# Tuning a minibinder against BgtE-20100

The target was BgtE-20100, from the powdery mildew fungus Blumeria graminis: MPLPTTKVKFLYIAGITKLLSLFTSCDAQAGNGGHLMYTCNGQGFYSDSVETTATTVENHGFYSINGYPILYQADGLSGPGPHKLYPMLPSTLIYTSGSVSIYFLIVDRRGTAQGMVYSSGGQYVTCDKA

The starting binder had 66 residues: SSSERFWRNVFREMLRMLQSGEMSEEEFQRQAQVRWNNSAAFRRMMRRLHREYRRRFGGSEFQILQ

Here is the predicted structure of the unmutated complex.
């Protein structure tokens, strides 16, 4: 039996143009992904992205991505400790590699989002709840 | 559902970025896999989109390889 030497793709797509033809202009107007949860330095973060990121943190198991998630301690955190920080992008994409932005999700031991912080001047600043 | 419609739009944008070269094949696969693993709404959206594609074009050019 040959040893695997290449990644197995999750999706096979040979007809991108055909696939794109299934989308309508209404799809392009789909909104921000749930309700606003946090505002960090003027940047909004919405529930669908926040919750998917929190679930991703819960499911990472024994490996990290660029050392994330990292342990985080602060006064007044809700939910059961320990808490962790995981990068949030200022887009609908989920952090999976590369450089981090300034935004981080706080996730408790149960995988629940418990706030956000952003990096400023070498410190974490707590984001506003919506 | 509004969550399925949101993820459908996200996937459309990912496809556009892949087609334009703004997103690499490797990053596209990671982004799709992360959402599939961690969002039931994304899984439902993808299954619906796959059924629509198969109905219209057959299944050979779009497959979810789980």
């Amino acid at each position: 039996m040959p040893l695997p030497t290449t990644k197995v793709k999750f999706l096979y797509i040979a007809g991108i143009t055909k696939l794109l033809s299934l989308f309508t202009s209404c799809d392009a107007q789909a909104g921000n992904g749930g309700h606003l949860m946090y505002t960090c330095n003027g940047q909004g973060f919405y529930s669908d992205s926040v919750e998917t990121t929190a679930t991703t943190v819960e499911n990472h198991g024994f490996y990290s991505i660029n050392g994330y998630p990292i342990l985080y301690q602060a006064d007044g955190l809700s939910g059961p400790g320990p808490h962790k920080l995981y990068p949030m992008l200022p887009s609908t994409l989920i952090y999976t590699s590369g450089s981090v932005s300034i935004y981080f999700l706080i996730v408790d031991r149960r995988g629940t989002a418990q706030g956000m912080v952003y990096s400023s001047g070498g410190q974490y600043v707590t984001c506003d709840k919506a | 559902s509004s969550s399925e419609r949101f993820w459908r739009n996200v996937f459309r944008e990912m496809l556009r970025m892949l087609q334009s070269g703004e997103m690499s094949e490797e990053e596209f696969q990671r982004q799709a896999q992360v959402r599939w693993n961690n969002s039931a709404a994304f899984r439902r959206m993808m299954r619906r989109l796959h059924r629509e594609y198969r109905r219209r074009f057959g299944g050979s050019e779009f497959q979810i390889l789980q």

The site combined a target strand (L11 to I13), a largely hydrophobic stretch (I16 to F23), a glycine-rich loop (G31 to H35) and a patch around D48 and T92 to I94. The binder met it with three helices and a short strand.

Every structure and binding effect here was computed, not measured. Each candidate carried the binder mutations in its heading and was compared with the parent, the best design up to that point.

## W to I at position 7, R to Y at 8, V to E at 34, I to L at 64

These mutations were predicted to weaken binding greatly, and no reliable pose emerged. Binder R8 had formed a salt bridge with target D27 and a hydrogen bond to the L22 backbone. Tyrosine cannot supply that charge, although any of the mutations could have contributed.

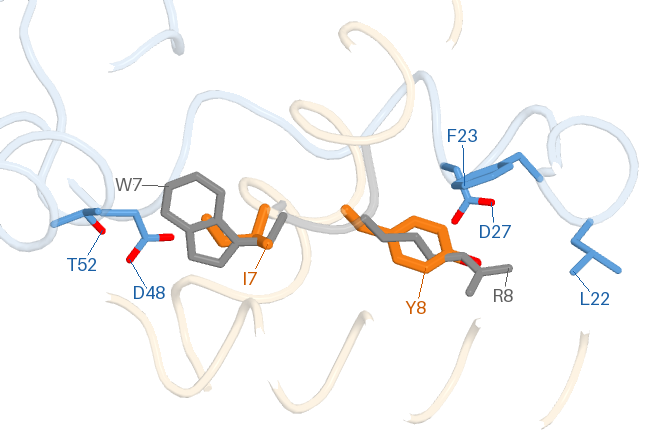
Positions 7 and 8 near target L22, F23, D27, D48 and T52, with the candidate overlaid on the parent's pose (old side chains gray, new orange, target blue). The close-ups each come from a single predicted structure, whose polar contacts are dashed; some don't hold up in repeat predictions, and the text doesn't count them.

## F to K at position 6, E to S at 26, S to I at 60, F to Y at 62

Here the modelled association deteriorated sharply, leaving no trustworthy pose. Binder F6 had rested against target N32, G33, D48 and T92, and binder F62 against target I13 and L19. Making both more polar may have spoiled that packing.

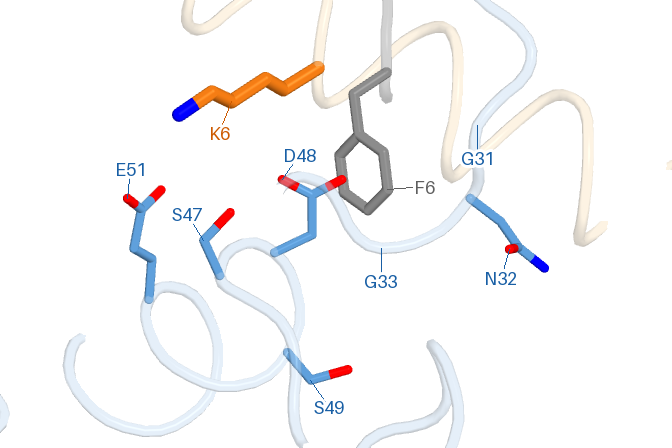
F to K at position 6, near target N32, G33 and D48.

## L to A at position 15, Q to E at 33, Y to F at 53, Q to R at 63

With these mutations, predicted binding improved, and the candidate became the parent. Binder F53 kept tyrosine's contacts with target K18, L19 and L22, suggesting the hydroxyl was dispensable. Binder E33 and R63 also kept their predecessors' partners. The smaller A15 retained only target L20, while binder F11 reached target L19 and binder E61 gained a backbone hydrogen bond to target G15. No single mutation could be credited.

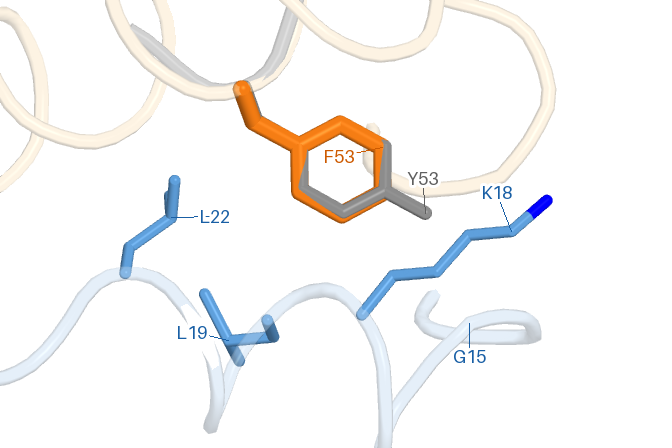
Y to F at position 53, beside target K18, L19 and L22.

## R to Y at position 8, L to F at 18, E to D at 25, E to A at 52

Against the parent, this candidate was predicted to be a far poorer binder, with no dependable pose. Binder positions 18, 25 and 52 had only grazed the target, so suspicion again fell on losing R8 and its salt bridge to target D27.

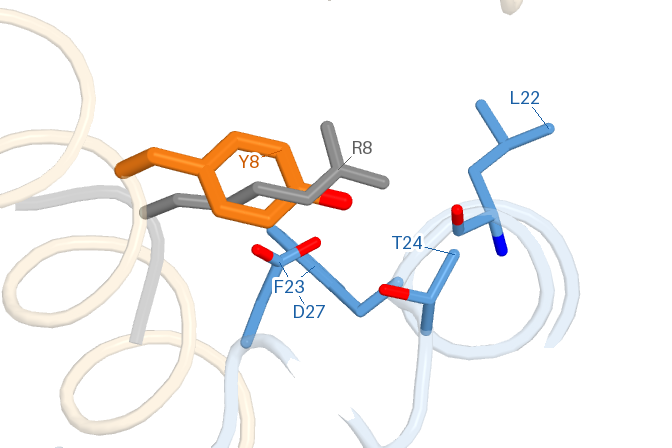
R to Y at position 8, near target L22, F23 and D27.

## W to A at position 7, N to F at 9, Q to A at 19

These mutations strengthened predicted binding greatly and were carried forward. Binder N9 had touched target D27 and A30, whereas F9 lay against A28 and A30, whose small side chains plausibly suit a flat ring. Binder A7 gave up tryptophan's packing on target D48 and T52, and A19 kept target I16 but lost L20 and a hydrogen bond to T17. Those contacts were apparently expendable in this combination.

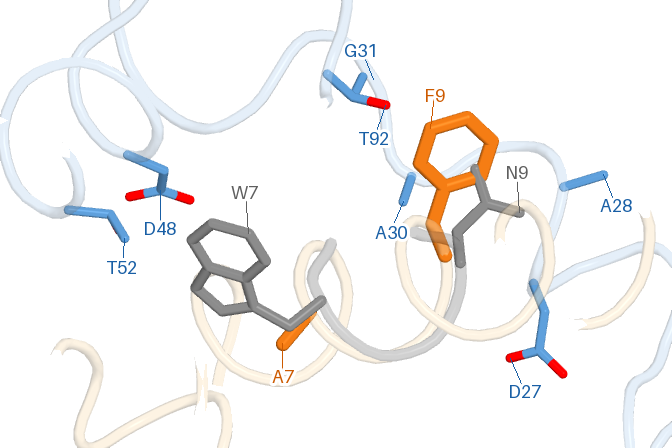
N to F at position 9 and W to A at 7, with target A28, A30, D48 and T52.

## R to F at position 12, I to Q at 64

With this pair, the computed association deteriorated badly and the pose shifted. Binder F12 kept target F23 but traded D27 and A28 for L19. Binder Q64 lost isoleucine's packing on target F10 and L11, probably being too polar for that surface.

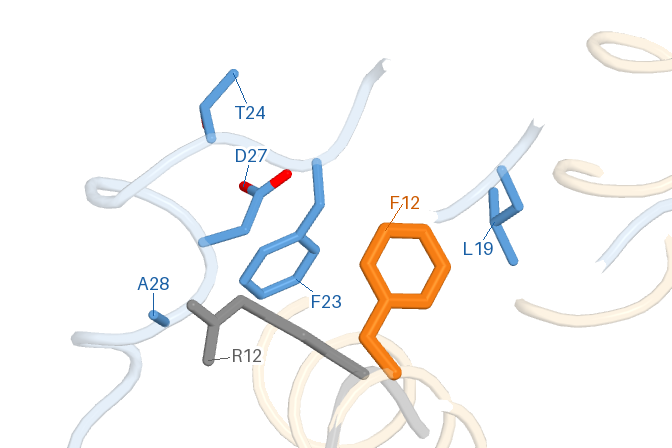
R to F at position 12, among target L19, F23, D27 and A28.

## Q to S at position 29, R to E at 35

Predicted binding weakened severely, and the binder could not be placed reliably. Binder Q29 had hydrogen-bonded to the backbone of target F10 and L11, and binder R35 to that of target T92. Serine was probably too short to substitute, and glutamate cannot donate such a bond.

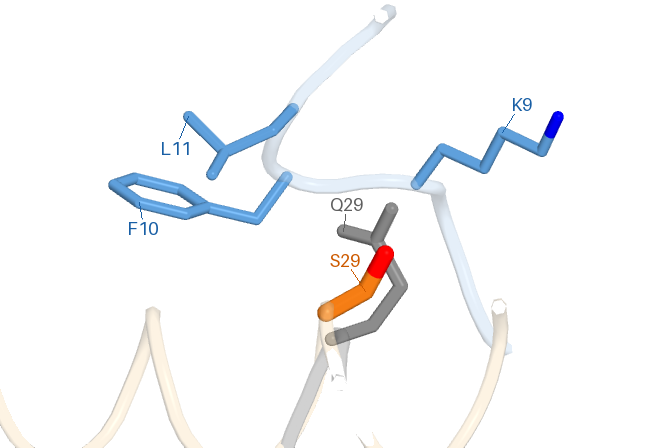
Q to S at position 29, overlaid on the parent's pose beside target K9, F10 and L11.

## E to Q at position 25, F to A at 62

This pair was predicted to make a much poorer binder, in a shifted pose. Neutral Q25 lost the salt bridge to target K9, and A62 lost the ring's packing on target I13 and L19. Either loss could have loosened the interface.

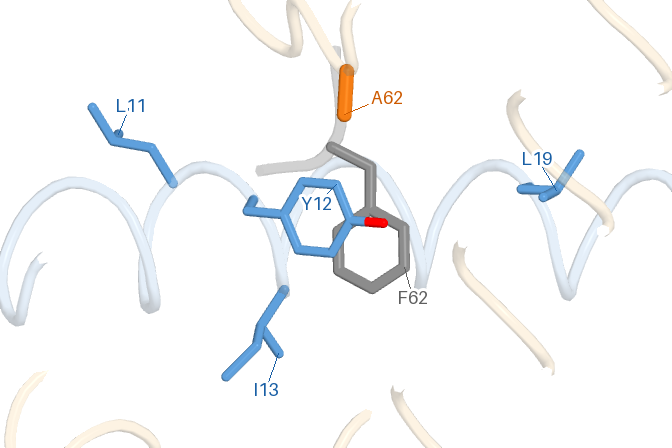
F to A at position 62, near target I13 and L19.

## F to W at position 62, R to Q at 63

The predicted effect was a large weakening, and the pose moved. Binder W62 lay against target Y12 instead of I13 and L19, while Q63 lost the backbone pairing with Y12. Glutamine had made that pairing in the starting design, so the oversized tryptophan was the likelier cause.

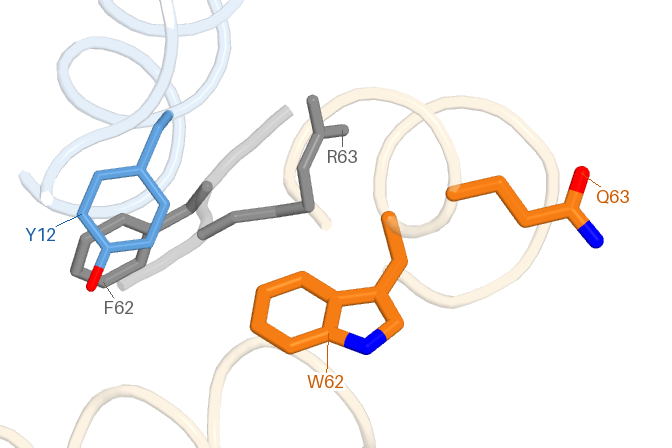
F to W at position 62 and R to Q at 63 near target Y12, with the parent overlaid on the new pose.

## M to F at position 14, N to M at 37, R to K at 63

The modelled association deteriorated greatly, with another shift in pose. Binder F14 and M37, at previously marginal positions, packed against target L93 and M1 respectively, but K63 lost the pairing with target Y12. New hydrophobic contacts apparently did not compensate for the disturbed fit.

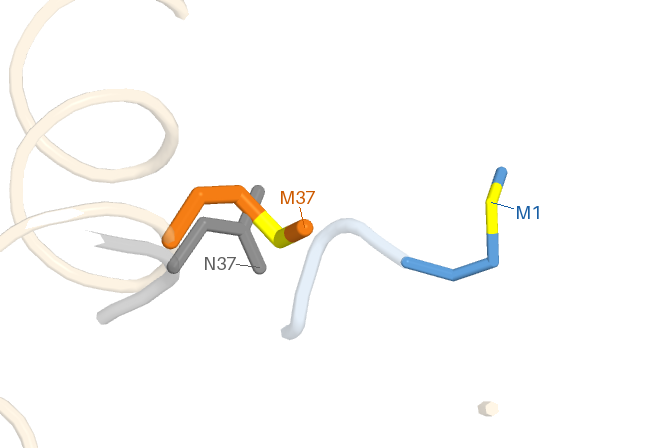
N to M at position 37, beside target M1.

## R to E at position 16, M to L at 46

With these mutations, predicted binding improved, making this candidate the parent. The local contacts did not explain why: binder position 16 still grazed target L20, and position 46 still packed against target L11. Elsewhere, binder F9 gained target G31 and N32, while binder F6 gained target G34 and left N32, D48 and T92.

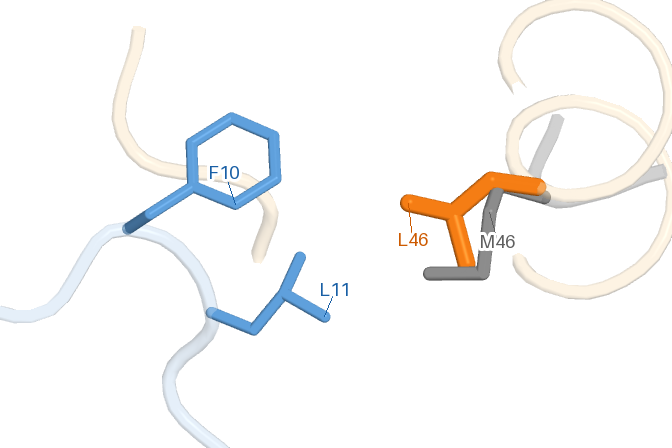
M to L at position 46, near target F10 and L11.

## Q to L at position 31, N to H at 38

Against the parent, this was predicted to be a far poorer binder, lacking a credible pose. Binder Q31 had hydrogen-bonded to the target I94 backbone, and binder N38 to target T56 and N59. Leucine's side chain cannot hydrogen-bond, and histidine may not have matched asparagine's geometry.

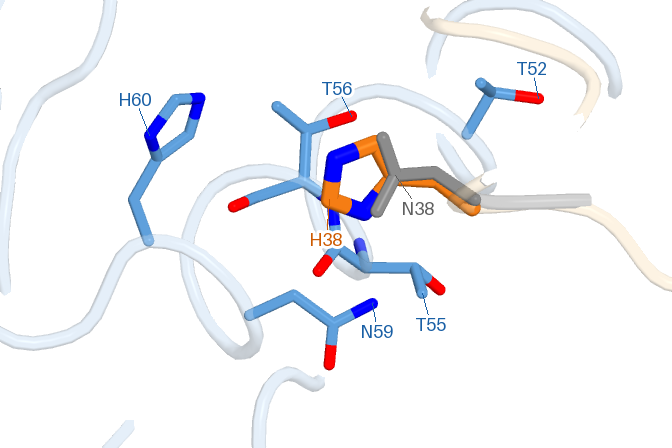
N to H at position 38, overlaid on the parent's pose near target T55, T56 and N59.

## R to Q at position 12, E to Q at 33, R to M at 35, L to M at 46

These mutations weakened predicted binding drastically, and no reliable pose remained. Binder Q33 and M46 had appeared in earlier parents, which pointed toward the arginines. Binder R12 had hydrogen-bonded to the target T24 backbone, while R35 had bonded to the target T92 backbone and formed a salt bridge with D48. Methionine could replace neither of R35's bonds.

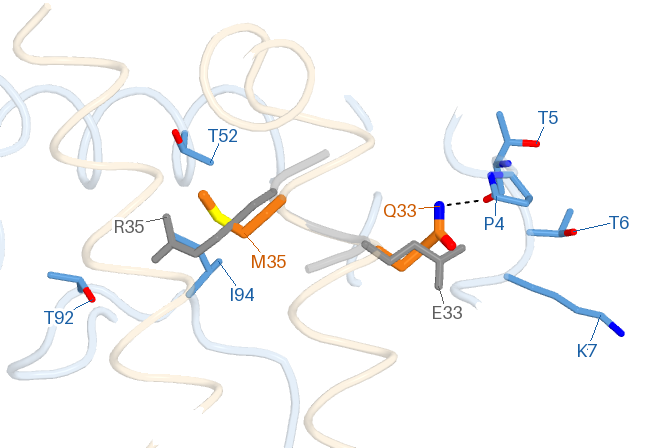
R to M at position 35 and E to Q at 33, with target residues including T92 and I94.

## F to G at position 6, Q to M at 31, F to D at 57

The computed association deteriorated markedly. Binder G6 only brushed the target loop where phenylalanine had covered G33 to H35. Binder M31 kept packing on target I94 but lost the hydrogen bond. Binder D57 formed a salt bridge with target K18, replacing packing on K18 and L22, yet that did not rescue the combination.

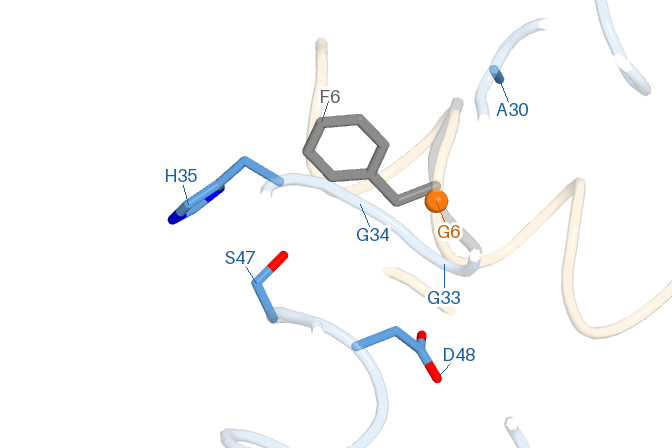
F to G at position 6, beside target G33, G34 and H35.

## F to P at position 9, A to N at 32, S to H at 39

With these mutations, predicted binding weakened. Binder F9 had spanned target A28 and A30 to G33, whereas P9 touched only A30 and may also have strained its helix. Binder N32 kept alanine's contacts with target F10 and L11, and H39 stayed peripheral, making proline the main suspect.

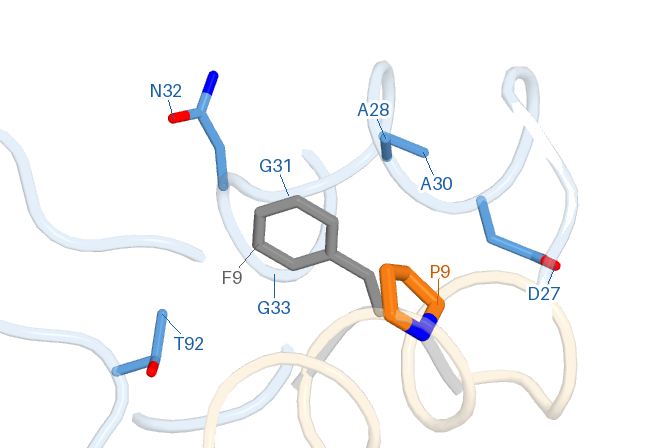
F to P at position 9, near target A28 and A30 to G33.

## A to K at position 32, E to L at 61, R to G at 63

This candidate was predicted to be a much poorer binder, and its pose shifted. Binder K32 lost target F10 and L11, perhaps being too long and charged to fit. Binder L61 touched target G15 and L19 but lost the K18 salt bridge and the backbone bonds to A14 and G15. Flexible G63 no longer paired with target Y12.

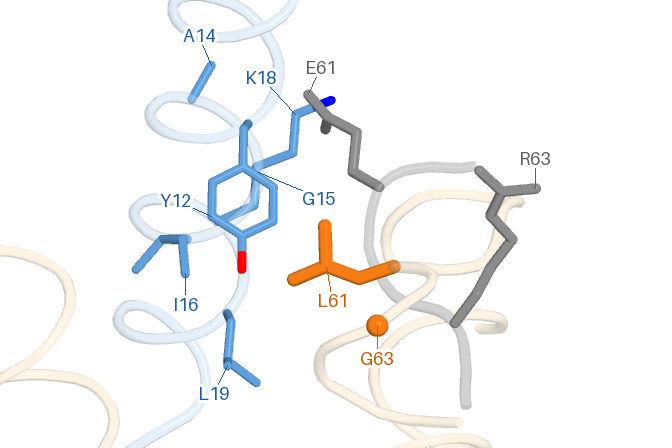
E to L at position 61 and R to G at 63, near target Y12, A14, G15 and K18.

## What the target wants from a binder

The best design came from R to E at position 16 and M to L at 46, added to the two earlier accepted sets. It had a confidently modelled interface and was predicted to bind far better than the starting design: SSSERFARFVFREMAEMLASGEMSEEEFQRQAEVRWNNSAAFRRMLRRLHREFRRRFGGSEFRILQ

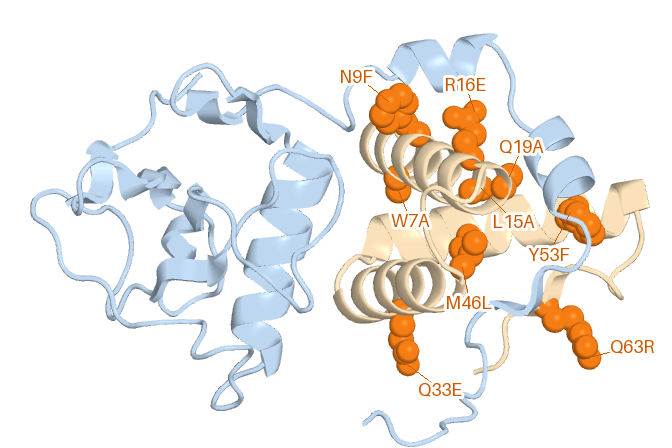
The final complex, with the target pale blue, the binder pale orange and side chains changed from the start as orange spheres.

Because mutations came in groups, the preferences at individual positions are inferences. The predictions favor aromatic rings at binder positions 6 and 9, against the target's glycine-rich loop. They also favor hydrophobic side chains at binder 46, 53, 57, 62 and 64, covering target F10, L11, I13, L19 and L22, with phenylalanine the preferred size at 62.

Around this packing, the models favor precise polar partners. Binder R8, R35, E25 and E61 paired with target D27, D48, K9 and K18 respectively. Binder R12, Q29, Q31 and N38 supplied hydrogen bonds, and the backbone at binder 63 paired with target Y12. Alanine sufficed at binder 7, 15 and 19.

The predictions argue against stripping those charges and hydrogen bonds, removing the rings, placing lysine at binder 32, or disturbing the strand pairing.